Fitting a nanobody to a Planctomycetales nucleoid-associated protein

A lysine sits in a loop between a helix and a strand of CMJ77_07345, a nucleoid-associated protein from Planctomycetales. Our starting nanobody met it with a salt bridge, side-chain packing and backbone hydrogen bonds. All structures and binding outcomes here were computed, not measured in a lab.

Target sequence: MRQAQEMGGRMQEINEQLKVKRVQGEAGGGMVRVEANGLGEILKVTIEPSLIERQELEMIEDLVPAAVNQALRNAKEAHAELMKSLTDGFELPGLDEAMAKFTGGGNITD

Starting nanobody: QVQLVESGGGSAQPGGSLRLSCAVSGSISDIISVGWFRQAPGKQRELVARIIRIFDLANYADSVKGRFTISRDNGWNTVYLQSNSLKPEDSAVYYCNVRDDTPWSPKSEDYWGQGTQVTVSS

Predicted structure:
């Protein structure tokens, strides 16, 4: 019982840390840049003004998903890196099991 | 540049105490953990104690539980290891470690001090 409450509190603190973590993605040599947090929330999209001025709609529609997907991959990696750092060398009650469930135990990472 | 400088090492008798300190300076972004590791001749470096910042939770190797205490100042600029009830098997070079989060990157970085020798006579 108490172990479950402590793990719930620690998972909350992990989520709060991931929420403040920043990663980014880009596409088109930086013509589209995307900022995300460690929870995979997209926080900002920056589009090179020349794409807007030239009305390059199709290029924008291609580059935004590419930049977002890169940001999301980096967010997943940041999440995994934090969890690895928290378990390195010591066990936290229930965290190892939660980590195994979260990562799926497979090789889904890039 | 990040710099870690250990101090407080030296010689002790069995049952004695030493207090190790690690001064942390430089461009630290966001600390994940601070810790102490040790390495005896012919052995691999092993974790002794670590504080995980977001939990403010100390973890210890079984071999030092109840004898060693890790602590830090409020600003995370100094990390301490109070080493009590020392045994000859505690003799090693002790290294300070900081794991730092890398801004705008999914990666983290480990920083290490130069080490301080602890020798407990047999």
């Amino acid at each position: 019982m108490r172990q479950a409450q402590e793990m719930g509190g620690r998972m909350q603190e992990i989520n709060e840390q991931l929420k403040v973590k920043r990663v980014q993605g880009e596409a088109g040599g930086g013509m589209v840049r995307v900022e995300a947090n460690g929870l995979g929330e997209i926080l900002k999209v920056t589009i090179e003004p020349s794409l807007i001025e030239r009305q390059e709609l199709e290029m924008i529609e291609d580059l935004v998903p590419a930049a977002v997907n890169q940001a999301l991959r980096n967010a997943k990696e940041a999440h995994a890196e934090l969890m690895k750092s928290l378990t390195d060398g010591f066990e936290l009650p229930g965290l190892d099991e939660a980590m195994a469930k979260f990562t799926g135990g497979g090789n889904i990472t890039d | 540049q990040v710099q870690l400088v250990e101090s407080g090492g030296g010689s002790a008798q069995p049952g004695g105490s030493l207090r190790l300190s690690c001064a942390v300076s430089g461009s630290i972004s966001d600390i994940i953990s601070v810790g102490w590791f040790r390495q005896a001749p012919g052995k691999q470096r092993e974790l002794v104690a670590r504080i995980i910042r977001i939990f403010d939770l100390a973890n210890y190797a079984d071999s030092v539980k109840g004898r060693f205490t890790i602590s830090r100042d409020n600003g995370w600029n100094t990390v301490y290891l109070q080493s009590n009830s020392l045994k000859p098997e505690d003799s090693a070079v002790y290294y300070c470690n900081v794991r730092d989060d890398t801004p705008w990157s999914p990666k983290s970085e480990d920083y290490w001090g130069q080490g301080t020798q602890v020798t407990v006579s047999s």

Numbering runs sequentially along each chain, without an antibody scheme, making that lysine K21. The binder's CDR3 loop covered it, the adjoining strand and the target helix running through N74 to L86. CDR2 lay against the target's I14, L86, F90 and L92. Each step altered the best design so far, called the baseline.

Step 1 made I54L and R99P, and predicted binding strength shrank sharply. In CDR2, I54 had rested against the target's I14, Q17 and L86, while R99 in CDR3 had hydrogen-bonded to S85 and formed a salt bridge with D88. The variant had no reliable placement on the target. Proline cannot make arginine's bonds and may have bent the loop, though leucine's different branching could also have mattered.

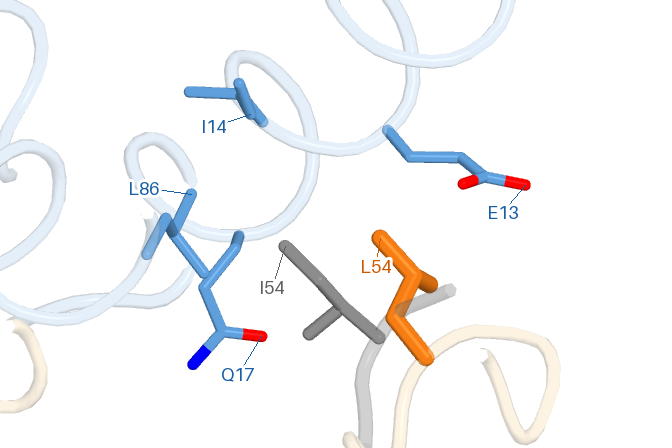
I54L laid onto the earlier pose, with the old side chain gray, the new one orange and target residues E13, I14, Q17 and L86 blue. Only one of the repeated predictions is pictured each time, with dashes for its possible hydrogen bonds; the text counts only contacts that most of the models share.

Step 2, D30H with R99A, lost heavily to the baseline on predicted affinity. D30 in CDR1 had hydrogen-bonded to the target's Q17, and alanine at 99 left nothing to reach S85 or D88. No convincing complex emerged, and either change could have been responsible.

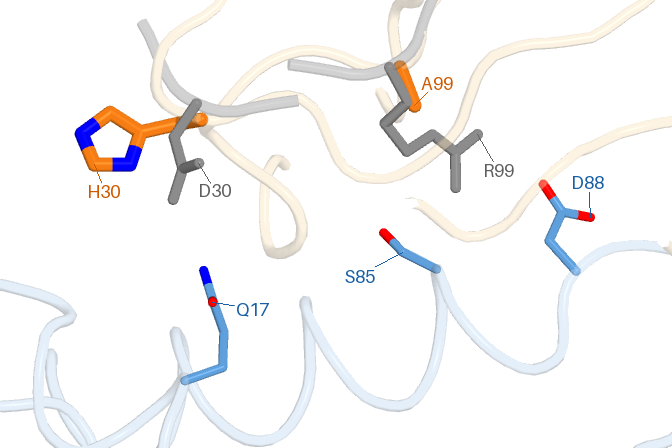
R99A and D30H laid onto the earlier pose, beside target Q17, S85 and D88.

Step 3 combined R50N, T102W and P106K, which greatly lowered computed affinity. R50 in CDR2 had hydrogen-bonded to the target backbone at S85, L86 and D88, a reach asparagine probably lacks. In CDR3, T102 had held the target's K21 through its backbone, and P106 had nestled against N74, E77 and A78. Both gained bulk, and the binder's position became uncertain.

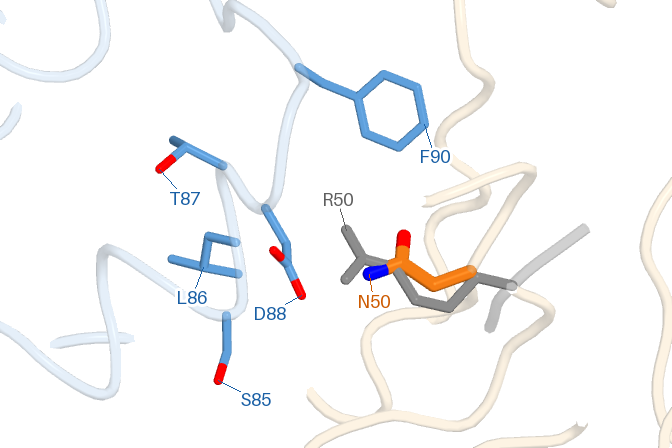
R50N beside target S85, L86, D88 and F90.

Step 4 made R99H, S108V and E109I, and the binder was predicted to grip more tightly than the baseline. H99 kept the hydrogen bond to the target's S85 but gave up the D88 salt bridge. V108 leaned on the target's E81 without serine's hydrogen bonds, and position 109 made no lasting contact before or after. Elsewhere, the binder's I52 gained packing against L92, and its K107 lost a salt bridge to E77. With so much polar contact lost, the interface does not readily explain the gain. This design became the baseline.

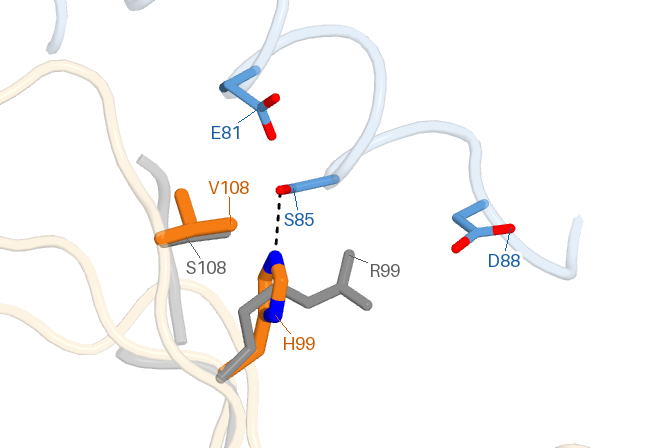
S108V and R99H beside target E81, S85 and D88.

Step 5 brought S29G, H99R and T102Q, and modelled binding strength fell steeply. The binder's S29 had no stable partner, while H99 had bonded to the target's S85 and T102 to K21. No dependable pose remained. Since arginine at 99 had been compatible with the starting complex, suspicion falls more on the flexible glycine, the longer glutamine or the combination.

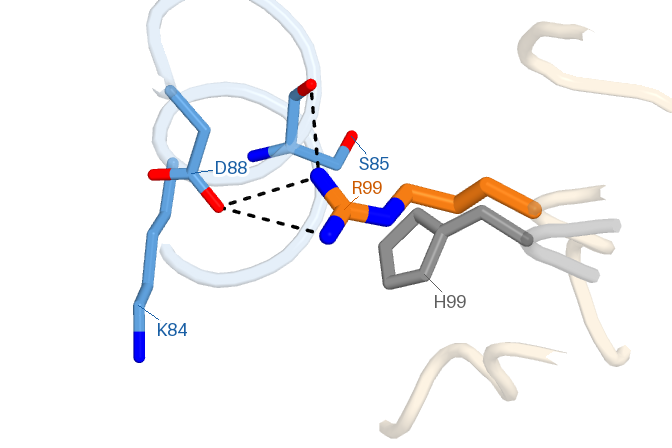
H99R beside target K84, S85 and D88.

Step 6, R50D with S105F, trailed the baseline badly on predicted affinity. Aspartate put a short, negative side chain where arginine had donated hydrogen bonds to the target backbone and lain against F90. Phenylalanine may have crowded CDR3 where the backbone of S105 had met the target's K21, but the complex was too uncertain to tell.

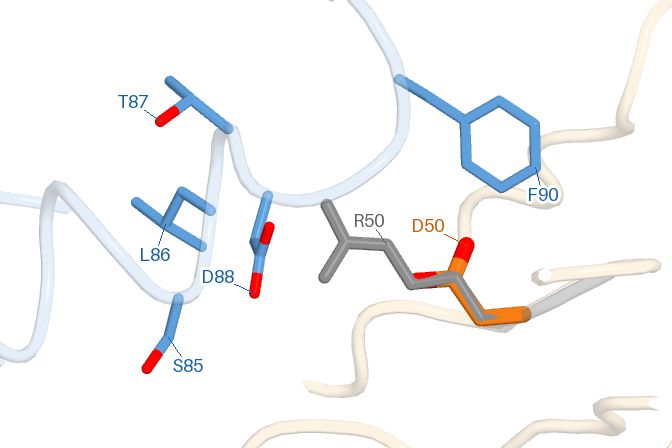
R50D laid onto the earlier pose, beside target S85, L86, D88 and F90.

Step 7 made R50S, H99N and P103Y, lowering expected affinity by a wide margin. The binder moved to a different pose. S50 only grazed the target's M11 and M83, N99 bonded to N15 and the backbone of Q12 instead of S85, and Y103 brushed K19 where proline had brushed R22. Losing arginine's hold on the target backbone may have helped release the original site.

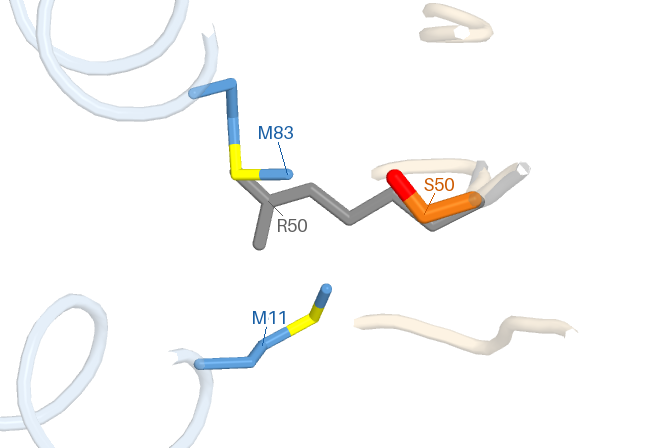
R50S near target M11 and M83, with the old binder laid onto the new pose.

Step 8 introduced R50Q, F55K and D101Y, and the predicted grip became far looser. F55 in CDR2 had lain among the target's R10, E13, I14, L86 and L92, a largely greasy patch that should suit a ring better than a charged lysine. Tyrosine removed the charge that had paired D101 with the target's K21, and R50 was shortened too. Without a credible pose, the blame could not be divided.

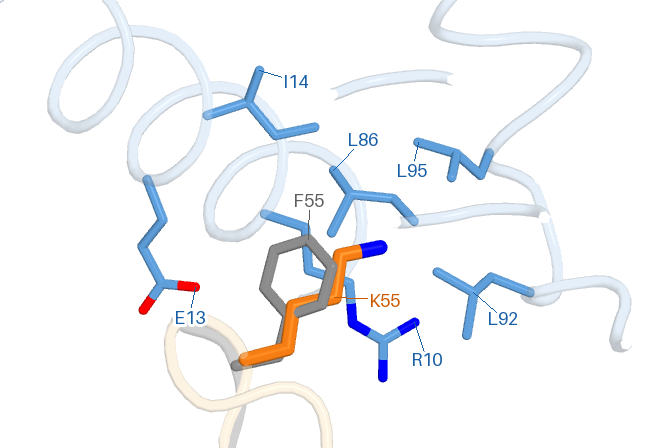
F55K laid onto the earlier pose, among target R10, E13, I14, L86 and L92.

Step 9 paired W104Y with V108G, and computed binding strength shrank drastically. The binder's W104 had spread over R22, Q24 and E35 on the target's strands, with a backbone-to-backbone hydrogen bond to R22. Tyrosine offers a smaller ring, while glycine removed the side chain touching the target's E81 and may have slackened CDR3. The variant found no clear docking position.

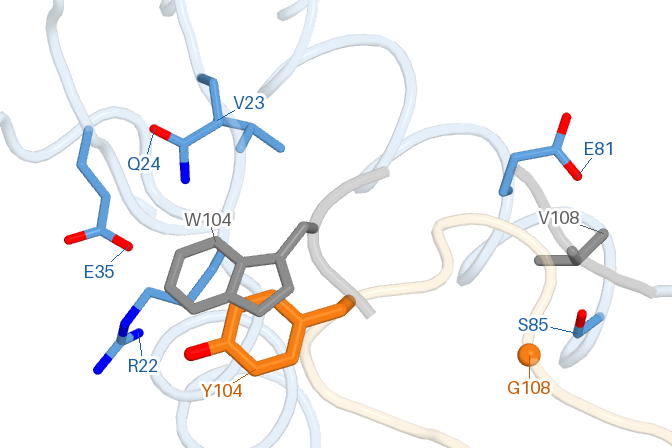
W104Y and V108G with target R22, Q24, E35 and E81.

Step 10, with R53Q, S105N and P106E, lost by a large margin on predicted affinity. R53 in CDR2 had only skimmed the target's Q17, whereas S105 had bonded to K21 and P106 had sat on the helix. Glutamate there could have been repelled by the target's E77, although no trustworthy structure was available to check this.

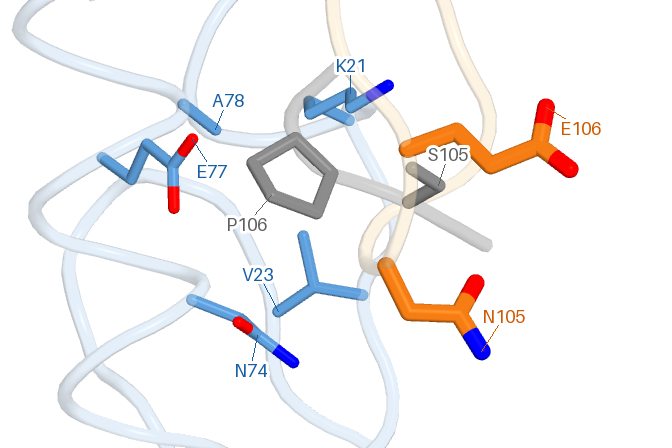
P106E and S105N laid onto the earlier pose, near target K21, N74, E77 and A78.

Step 11 made I52L, F55H and P106H, which cut modelled affinity severely. All were packing positions: I52 against the target's L92, F55 in the patch around I14 and L86, and P106 beside A78. Histidine is more polar than either residue it replaced and plausibly suited those surfaces less well. The binding mode was left unresolved.

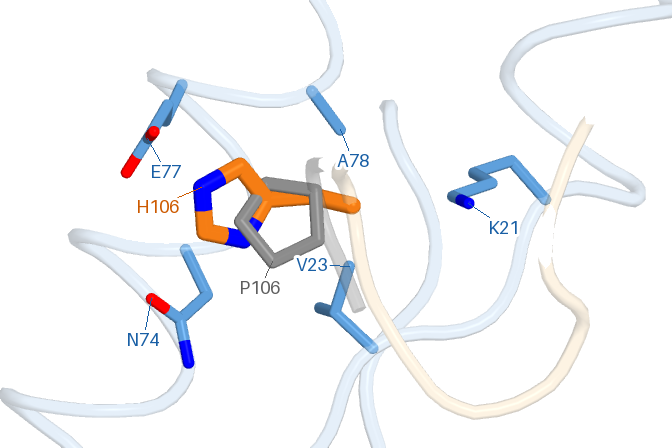
P106H laid onto the earlier pose, near target N74, E77 and A78.

Step 12 made D101E and T102V, and the binder was expected to hold the target more tightly than the baseline did. E101 kept the salt bridge to the target's K21 and added a hydrogen bond to Q17, presumably helped by its extra carbon. V102, similar in shape to threonine, preserved the backbone bond to K21. Packing of binder position 101 on K21 and of V108 on E81 dropped away. Neither change was tested alone, and both were carried forward.

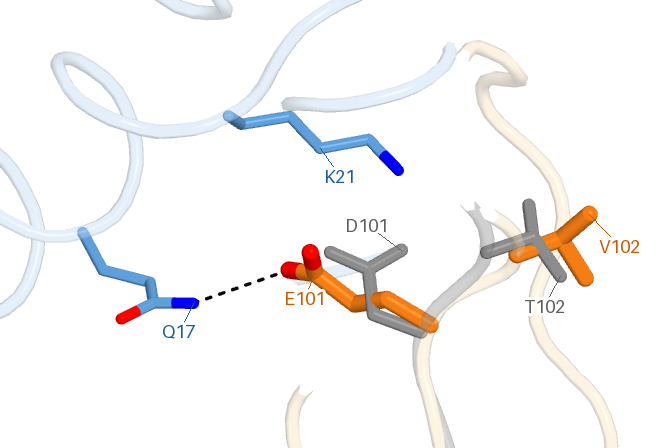
D101E and T102V beside target Q17 and K21.

Step 13 tried I32L, W104L and P106T, and predicted binding strength dropped a long way. I32 in CDR1 had touched the target's S85. Leucine at 104 probably could not cover the target's R22, Q24 and E35 as the flat tryptophan had, and threonine lacks the rigid ring that P106 had set against the helix. No firm pose resulted.

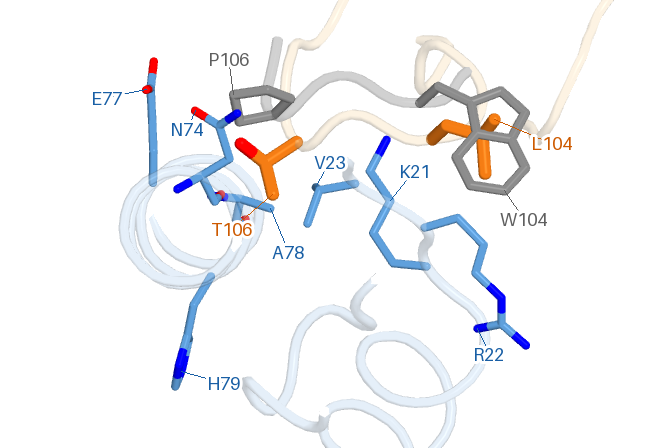
P106T and W104L laid onto the earlier pose, near target R22, V23, N74, E77 and A78.

Step 14, S105G with P106T, fell far behind the baseline on computed affinity. These CDR3 neighbours had linked the target's K21 to the helix at N74, E77 and A78. Adding glycine and removing proline both free the backbone, so a floppier loop may explain why the binder could not be placed reliably.

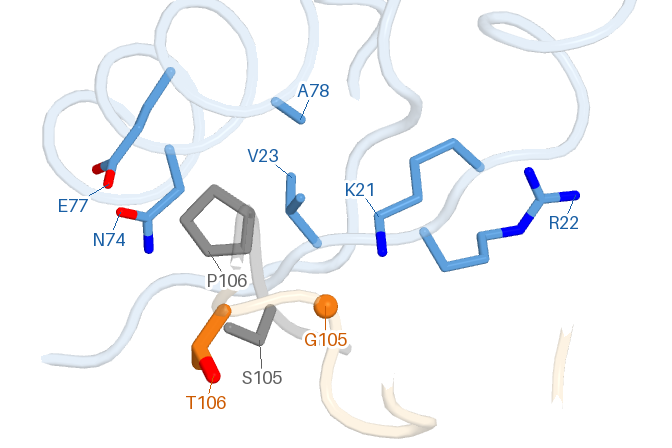
P106T and S105G laid onto the earlier pose, near target K21, N74, E77 and A78.

Step 15 combined D30E and P106Y, strongly lowering predicted affinity. Glutamate kept the charge of D30, which had bonded to the target's Q17, but lengthened its reach. Tyrosine was the more drastic swap, putting a large ring where compact proline had met the target helix. Crowding is a reasonable guess, though the modelled complex was too doubtful to confirm it.

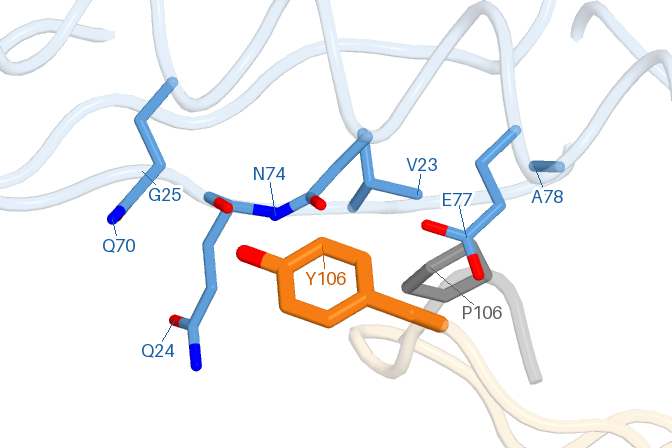
P106Y laid onto the earlier pose, near target V23, Q70, N74, E77 and A78.

Step 16 made D100A and S105T, and the predicted grip tightened relative to the baseline. Binder position 100 had no consistent target contact in either form, and T105 kept the backbone bond to K21. Elsewhere, the binder's I32 gained packing against L82, while its D30 lost the bond to Q17 and its R50 the bond to the L86 backbone. The benefit may have been indirect, through the shape of CDR3. Both changes were kept.

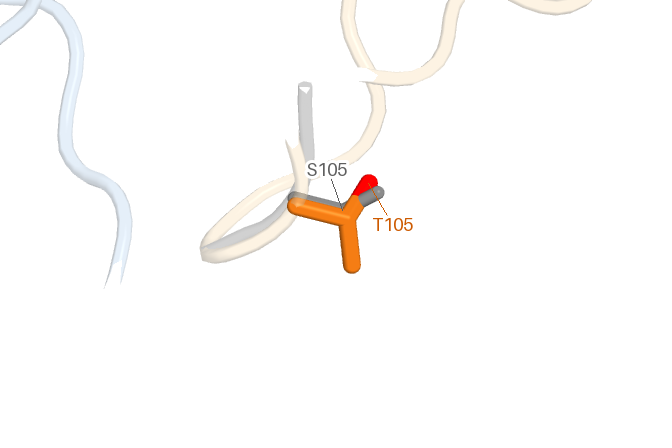
S105T in close-up, with no target residue near enough to be drawn.

The design from step 16 was the best overall, predicted to bind far better than the start. It carried R99H, D100A, D101E, T102V, S105T, S108V and E109I, all in CDR3.

Final nanobody: QVQLVESGGGSAQPGGSLRLSCAVSGSISDIISVGWFRQAPGKQRELVARIIRIFDLANYADSVKGRFTISRDNGWNTVYLQSNSLKPEDSAVYYCNVHAEVPWTPKVIDYWGQGTQVTVSS

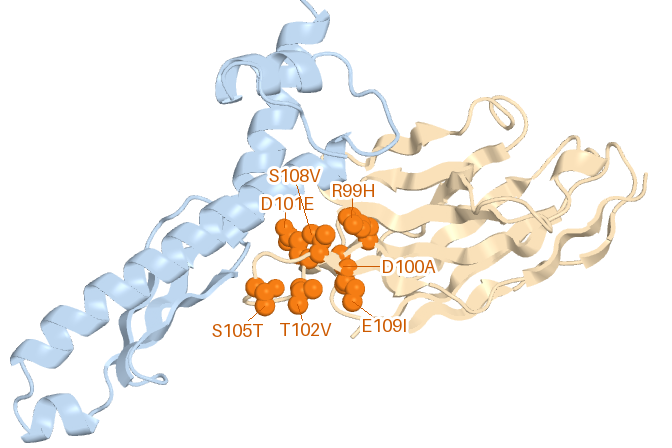
The whole final complex, with the target pale blue, the binder pale orange and side chains that differ from the start as orange spheres.

For this target, the predictions favor a CDR2 with arginine at 50 to reach the target backbone around D88, and hydrophobic I52, I54 and F55 to cover the patch around I14, L86 and L92. In CDR3 they favor a broad tryptophan at 104 on the target's strands and a compact proline at 106 on its helix. Alongside these, binder position 99 suits a hydrogen-bond partner for S85, such as histidine, and 101 a glutamate spanning Q17 and K21. Small, branched residues at 102 and 105 fit where the binder's backbone holds K21.

The predictions argue against shortening R50, making F55 polar, shrinking W104, replacing P106 or putting large side chains at 102 and 105. Every variant that did so fared far worse, although changes always came in groups, so each position's importance is an inference. The gains came from adjusting CDR3 while leaving those apparent anchors in place.